# A nanobody against a Rhodobacterales DUF1330 protein

A leucine on one helix of the target sits in the middle of this site, with phenylalanines from the nanobody's CDR1 and CDR3 loops gathered around it. The target is a DUF1330 domain-containing protein from Rhodobacterales, and the site spans that helical face and the strands beside it.

Target sequence: MAVTVLALTTLHPGGDAALQTYLDVVGPLMESAGARLVSRHAVARVLAGDGPARYVSLVSYPSEAAVREVFESPAYLALSSVKAAAFSHYEVSLLDRMV

Starting nanobody: EVQLVESGGGLVQPGGSLRLSCTTSTSFIFIDTMGWYRQAPGKQRELVASISRDGSTNYADSMKGRFTISRDNARNTVFLEMNNLTTEDTAVYYCNARILFGDRRIFDYWGQGTQVTVSS

Numbering runs sequentially along each chain and follows no antibody scheme. The central leucine is target Leu23, touched by binder Phe30, Phe101 and Phe107. Target Leu11, Leu19, Val26, Met30 and Leu37 extend the nonpolar surface, while Asp16, Asp24, Glu31 and Arg40 border it with charge.

All structures and binding changes here are a computational model's predictions, not experimental observations. Each candidate is made from, and compared with, the best design so far, called the reference.

## CDR1 and the helix around target Glu31

The first candidate carries Ser27Gly in CDR1, where the serine rests against target Gly27 and Glu31. It is predicted to bind more tightly and becomes the reference. The new glycine makes a backbone hydrogen bond to target Glu31. Binder Ile29 trades target Leu37 for target Gly27, binder Asp103 reaches target Tyr55, and binder Tyr109 gains a hydrogen bond to target Gln20. Removing the side chain may let the loop's backbone settle closer to the helix.

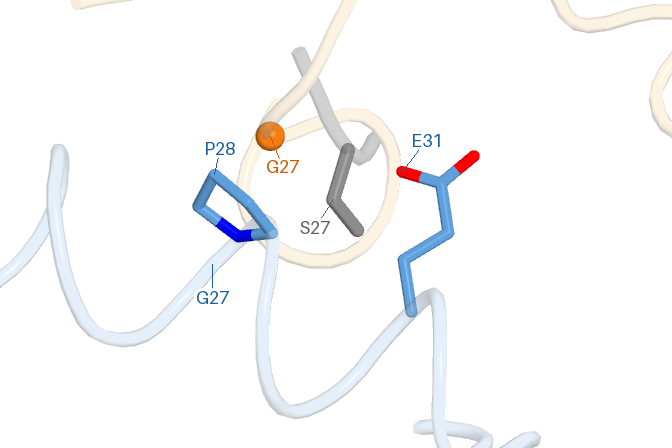
Ser27Gly beside target Gly27, Pro28 and Glu31, with the old side chain in gray, the new one in orange and target residues in blue. In every panel, a dashed line is a polar contact in that particular model; a bond that most other predictions lack is treated as absent in the text.

Next come Ile29Tyr in CDR1 and Tyr109Asn in CDR3. The isoleucine lies against target Gly27, Met30, Ala35 and Arg36, while Tyr109 both touches and hydrogen-bonds to target Gln20 and Asp24. This pair is predicted to bind far more weakly, and no reliable arrangement of the complex emerges. A tyrosine might crowd the space at position 29, and an asparagine might fall short of the helix, but their effects cannot be separated.

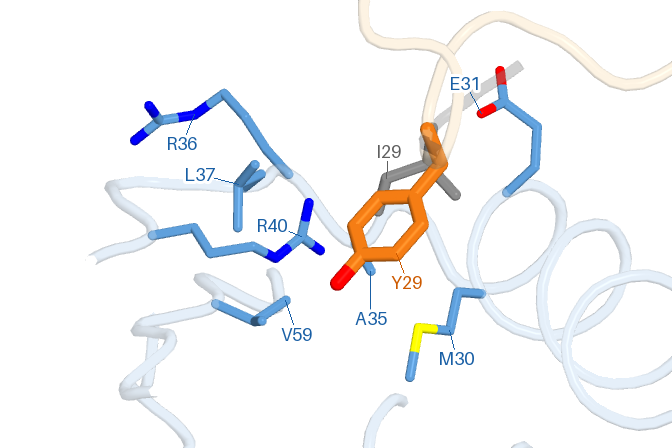
Ile29Tyr among target Met30, Ala35, Arg36 and Leu37.

Ile29Val alone trims one carbon from the same isoleucine, between the target's helix and the strand bearing Arg36. Predicted binding is weaker, so Ile29 stays. The valine only grazes target Met30, Ala35, Leu37 and Arg40, which suggests that this nonpolar spot needs the isoleucine's full reach.

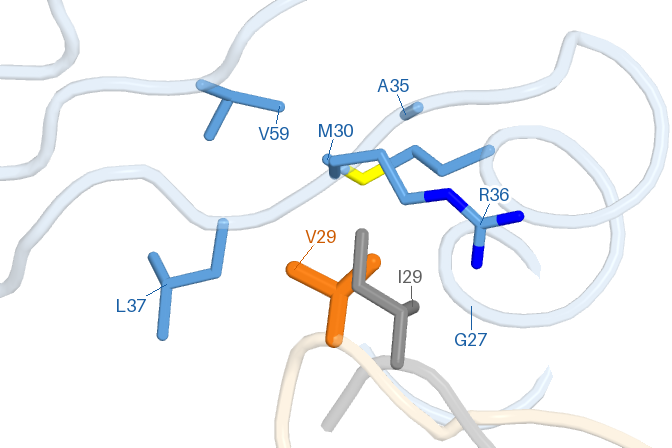
Ile29Val with target Gly27, Met30, Ala35 and Leu37.

## The aromatic residues around target Leu23

Phe30Trp and Phe101Trp enlarge a ring in each loop. Binder Phe30 covers target Leu23, Val26, Gly27 and Met30. Binder Phe101 meets target Leu11, Leu19, Leu23, Arg40 and Phe87, and its backbone hydrogen-bonds to Arg40. The candidate is predicted to bind more tightly, and both tryptophans are carried forward.

Trp30 adds a hydrogen bond to the backbone of target Leu23, though it leaves Val26. Trp101 keeps its predecessor's partners except target Phe87. An indole offers a broad nonpolar face along with an NH donor, which plausibly suits a greasy surface with an accessible backbone carbonyl. The gain belongs to the pair, since neither mutation is tried alone.

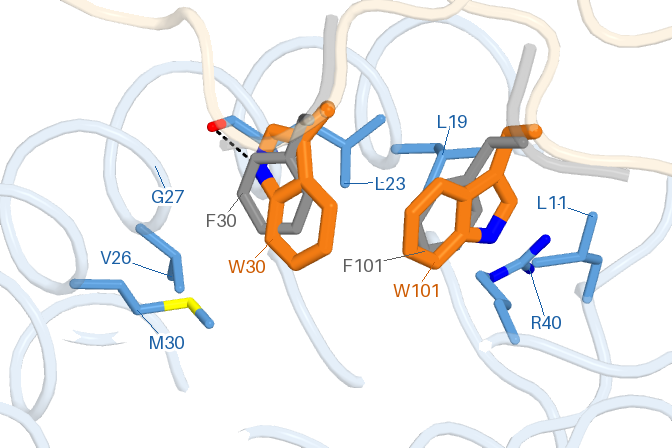
Phe30Trp and Phe101Trp with target Leu11, Leu19, Leu23, Met30 and Arg40.

## CDR3 beside target Leu11 and Tyr55

Gly102Ser adds a small polar side chain where the glycine only brushes target Leu11 and Tyr55. The result is weaker predicted binding, and the reference stands. Ser102 leans on target Tyr55, and the backbone of binder Leu100 gains a hydrogen bond to target Arg40. However, binder Asp103 loses its contacts with target Leu11 and Tyr55, including a backbone hydrogen bond. In this setting, the rearrangement may cost more than the serine returns.

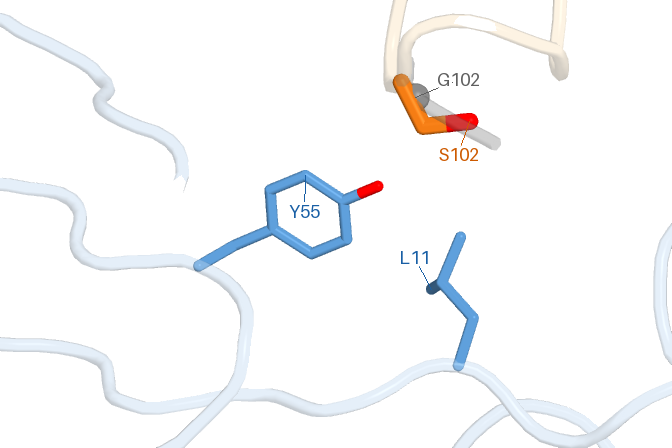
Gly102Ser next to target Leu11 and Tyr55.

The following candidate combines Leu100Ile, Gly102Ser and Arg105Ala. Binder Leu100 has no lasting contact, and Gly102 lightly meets target Leu11 and Tyr55. Binder Arg105 lies along target Leu11, Asp16 and Leu19, with a salt bridge to Asp16 and a hydrogen bond to the backbone of target His12. This candidate is predicted to bind more tightly, so all three mutations enter the reference.

Ile100 skims target Arg40, Ser102 again rests on target Tyr55, and Ala105 keeps only faint contact with target Leu11, Asp16 and Leu19. Binder Trp30 picks up target Val26, while binder Asp103 again lets go. The contacts do not readily explain the gain. An exposed salt bridge can be worth little once the cost of ordering and desolvating an arginine is paid, but no candidate isolates that effect. The serine that hurts on its own is at least tolerated in this company.

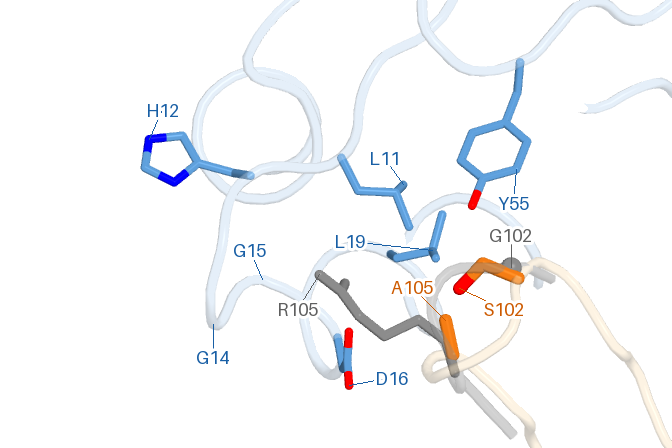
Arg105Ala and Gly102Ser with target Leu11, His12, Asp16, Leu19 and Tyr55.

## CDR2 near target Leu37

Arg53Phe replaces a CDR2 arginine that makes only glancing contact with target Leu37. Binding is predicted to be much weaker, and the arginine is kept. The phenylalanine touches Leu37 just as lightly, so it appears to gain little nonpolar packing. In CDR1, Phe28 slips off target Glu31 and Trp30 off target Val26, while Thr26 meets target Pro28. The arginine may support the neighboring loop, although these shifts hardly account for so large a loss.

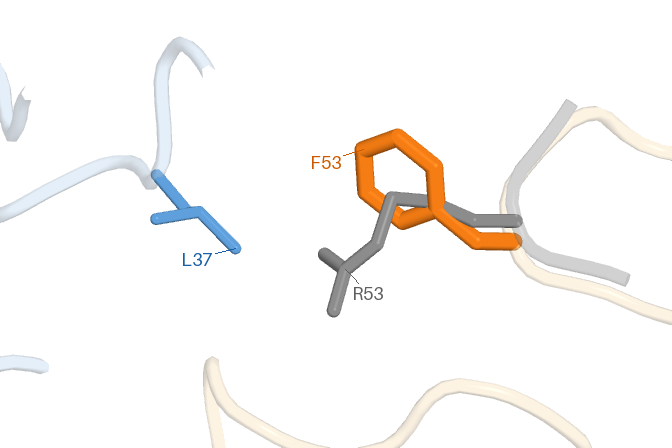
Arg53Phe near target Leu37.

## Both loops along the helix

Gly27Ser, Phe28Gly and Asp103Glu arrive together. Binder Gly27 and Phe28 both make backbone hydrogen bonds to target Glu31, against which Phe28 also rests, whereas binder Asp103 now has no persistent partner. The candidate is predicted to bind more weakly and is set aside.

Ser27 touches target Gly27 and Pro28 but lacks the bond to Glu31. Gly28 keeps its backbone bond without the ring's packing. Binder Ile29 loses its own backbone bond to target Glu31, though binder Asn76 gains a hydrogen bond there. A disturbed CDR1 backbone is the likely cause, in line with the earlier preference for glycine at position 27.

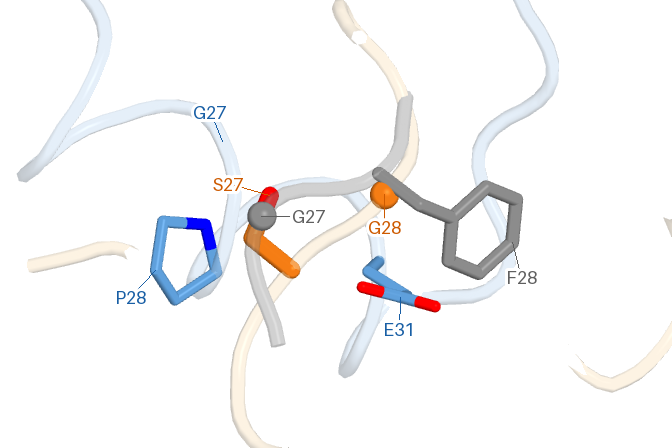
Gly27Ser and Phe28Gly beside target Gly27, Pro28 and Glu31.

Another candidate makes Trp30Tyr, Arg104Gly and Phe107Asp. Binder Trp30 spans target Leu23, Val26, Gly27, Met30 and Leu37 and bonds to the Leu23 backbone. Binder Arg104 just reaches target Asp16, and Phe107 covers target Asp16, Leu19, Gln20 and Leu23. Predicted binding falls sharply, and the nanobody cannot be placed with confidence. An aspartate facing leucines and an acidic residue is a reasonable suspect, but the smaller ring and the added flexibility could also contribute.

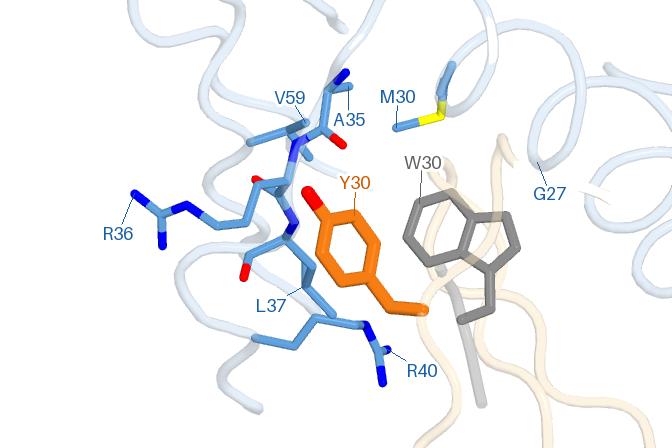
Trp30Tyr laid onto the reference pose, near target Gly27, Met30, Leu37 and Arg40.

Phe28Leu is paired with Trp101Asp. The phenylalanine sits on target Glu31, and the tryptophan lies against target Leu11, Leu19, Leu23 and Arg40. This variant is predicted to bind far more weakly, with no dependable structure to inspect. Although an aspartate could in principle pair with target Arg40, it would probably leave the leucines uncovered and put a charge among them. The share due to Phe28Leu is unknown.

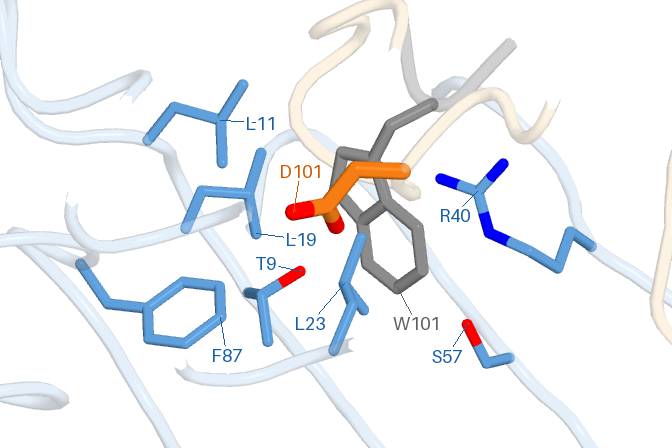
Trp101Asp overlaid on the reference pose, with target Leu11, Leu19, Leu23 and Arg40.

Gly27Ser and Phe28Gly return, now with Arg104Gly. The original CDR1 residues hold target Glu31, and the arginine has marginal contact with target Asp16. Much weaker binding is predicted, leaving the reference unchanged. No trustworthy pose is available to show why. New glycines in both loops might make their bound shapes more costly to adopt, or the arginine might matter to the shape of CDR3.

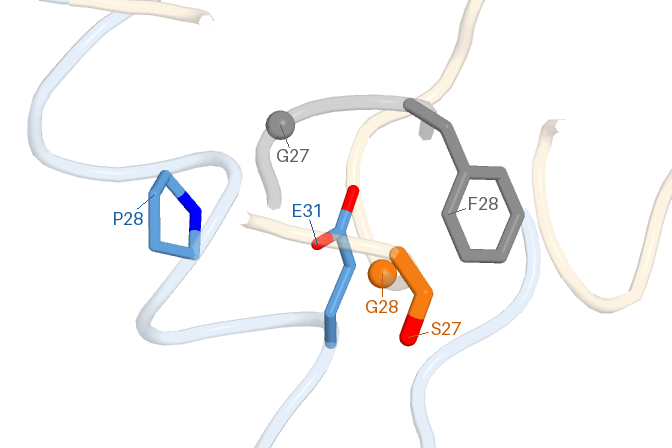
Gly27Ser and Phe28Gly placed on the reference pose, beside target Pro28 and Glu31.

A correction applies to that candidate: its mutation at position 104 is Arg104Thr, so CDR3 gains a short, branched side chain, and only CDR1 gains a new glycine.

## CDR3 between target Gln20 and Tyr55

Phe107Leu exchanges the ring lying across target Asp16, Leu19, Gln20 and Leu23 for a smaller aliphatic group. The candidate is predicted to bind far more weakly. Leu107 retains only target Gln20, and binder Trp30 loses its hydrogen bond to target Leu23 while gaining contact with Arg40. Hydrophobicity alone seems insufficient here. The ring's breadth probably covers the helix and helps seat the rest of the interface.

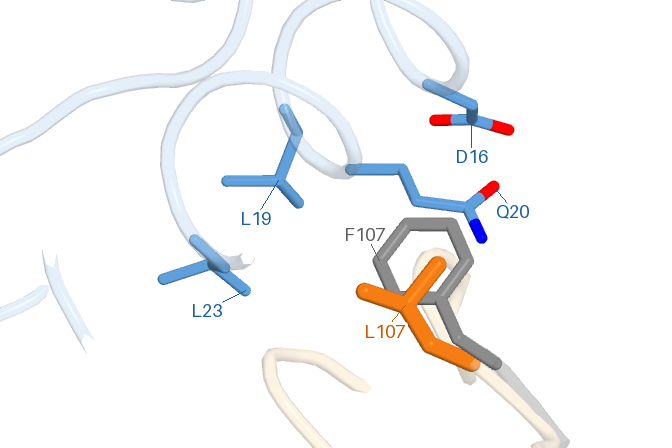
Phe107Leu against target Asp16, Leu19, Gln20 and Leu23.

Asp103Glu, on its own this time, lengthens a side chain with no stable target contact. Predicted binding is essentially unchanged, and the reference keeps its aspartate. The glutamate finds no partner either. This suggests that the earlier loss with Gly27Ser, Phe28Gly and Asp103Glu comes mainly from the CDR1 mutations.

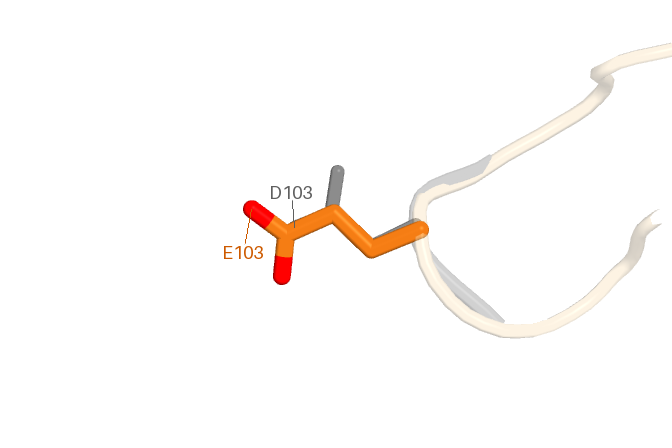
Asp103Glu, with no target residue close enough to be drawn.

Ser102Phe puts a large ring where the serine meets target Tyr55. It weakens predicted binding greatly. Phe102 still touches Tyr55, and binder Asp103 gains a salt bridge to target Arg54 and a hydrogen bond to Tyr55. Yet binder Trp101 loses its backbone bond to target Arg40, and Trp30 leaves target Leu37. The bulk appears to shift the loop, gaining peripheral contacts at the expense of central ones.

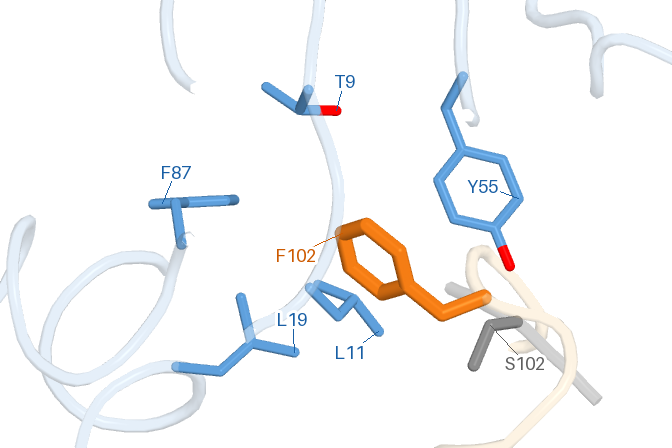
Ser102Phe with target Leu11, Leu19, Tyr55 and Phe87.

## The nonpolar center and its rim

Trp30Leu removes the indole that bonds to the backbone of target Leu23 and stretches over Val26, Gly27, Met30 and Leu37. The prediction is for much weaker binding. Leu30 reaches only target Leu23 and Gly27, and its side chain cannot donate a hydrogen bond. Binder Gly27 and Phe28 each lose an interaction with target Glu31 as well, so the tryptophan likely helps position the whole CDR1 loop.

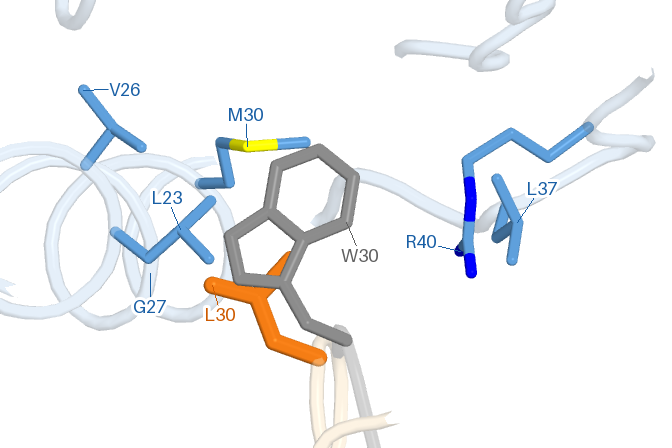
Trp30Leu among target Leu23, Val26, Gly27, Met30 and Leu37.

Ser102Ile and Arg104Gly alter the serine on target Tyr55 and the arginine at the edge of target Asp16. The pair is predicted to bind far more weakly and yields no credible bound arrangement. Crowding by isoleucine would agree with the phenylalanine result at position 102, though a glycine could also loosen the loop. Neither mutation is kept.

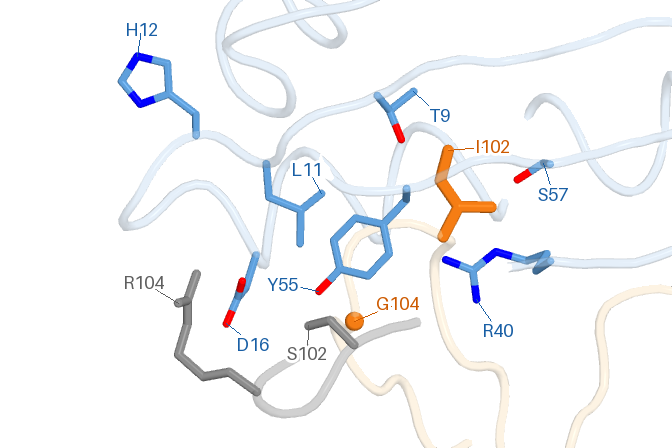
Ser102Ile and Arg104Gly laid onto the reference pose, with target Leu11, Asp16, Arg40 and Tyr55.

## The whole interface

The best design is the reference established by the sixth candidate, carrying Ser27Gly, Phe30Trp, Leu100Ile, Phe101Trp, Gly102Ser and Arg105Ala. It is predicted to bind far more tightly than the starting nanobody, and its interface is modelled with confidence.

Final sequence: EVQLVESGGGLVQPGGSLRLSCTTSTGFIWIDTMGWYRQAPGKQRELVASISRDGSTNYADSMKGRFTISRDNARNTVFLEMNNLTTEDTAVYYCNARIIWSDRAIFDYWGQGTQVTVSS

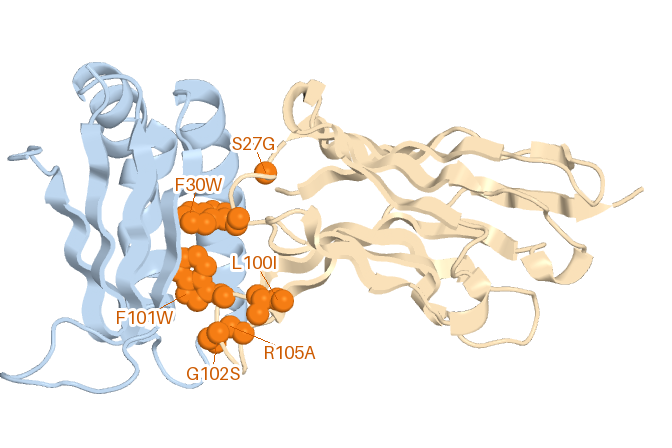
The final complex, with the target in pale blue, the binder in pale orange and the side chains that differ from the start as orange spheres.

The predictions favor broad aromatic side chains around target Leu23: tryptophan at binder position 30, where it also bonds to the helix backbone, tryptophan at 101 over target Leu11 and Leu19, and phenylalanine at 107. In CDR1, they favor glycine at 27 and the reach of isoleucine at 29, with the backbone from 27 to 29 holding target Glu31. Binder Phe28 and Tyr109 add contacts along the helix, though neither is tested alone. Position 102 does best when small, with the value of serine depending on the accompanying mutations.

The modelled interface accepts either acidic residue at 103 and, in combination, does without the salt bridge from 105. The predictions argue against shrinking the central rings, adding bulk at 102 and, on the evidence of combined mutations, placing aspartate against the target's leucines. They also advise care with binder Arg53, and possibly Arg104, since a residue that scarcely meets the target may still be costly to replace.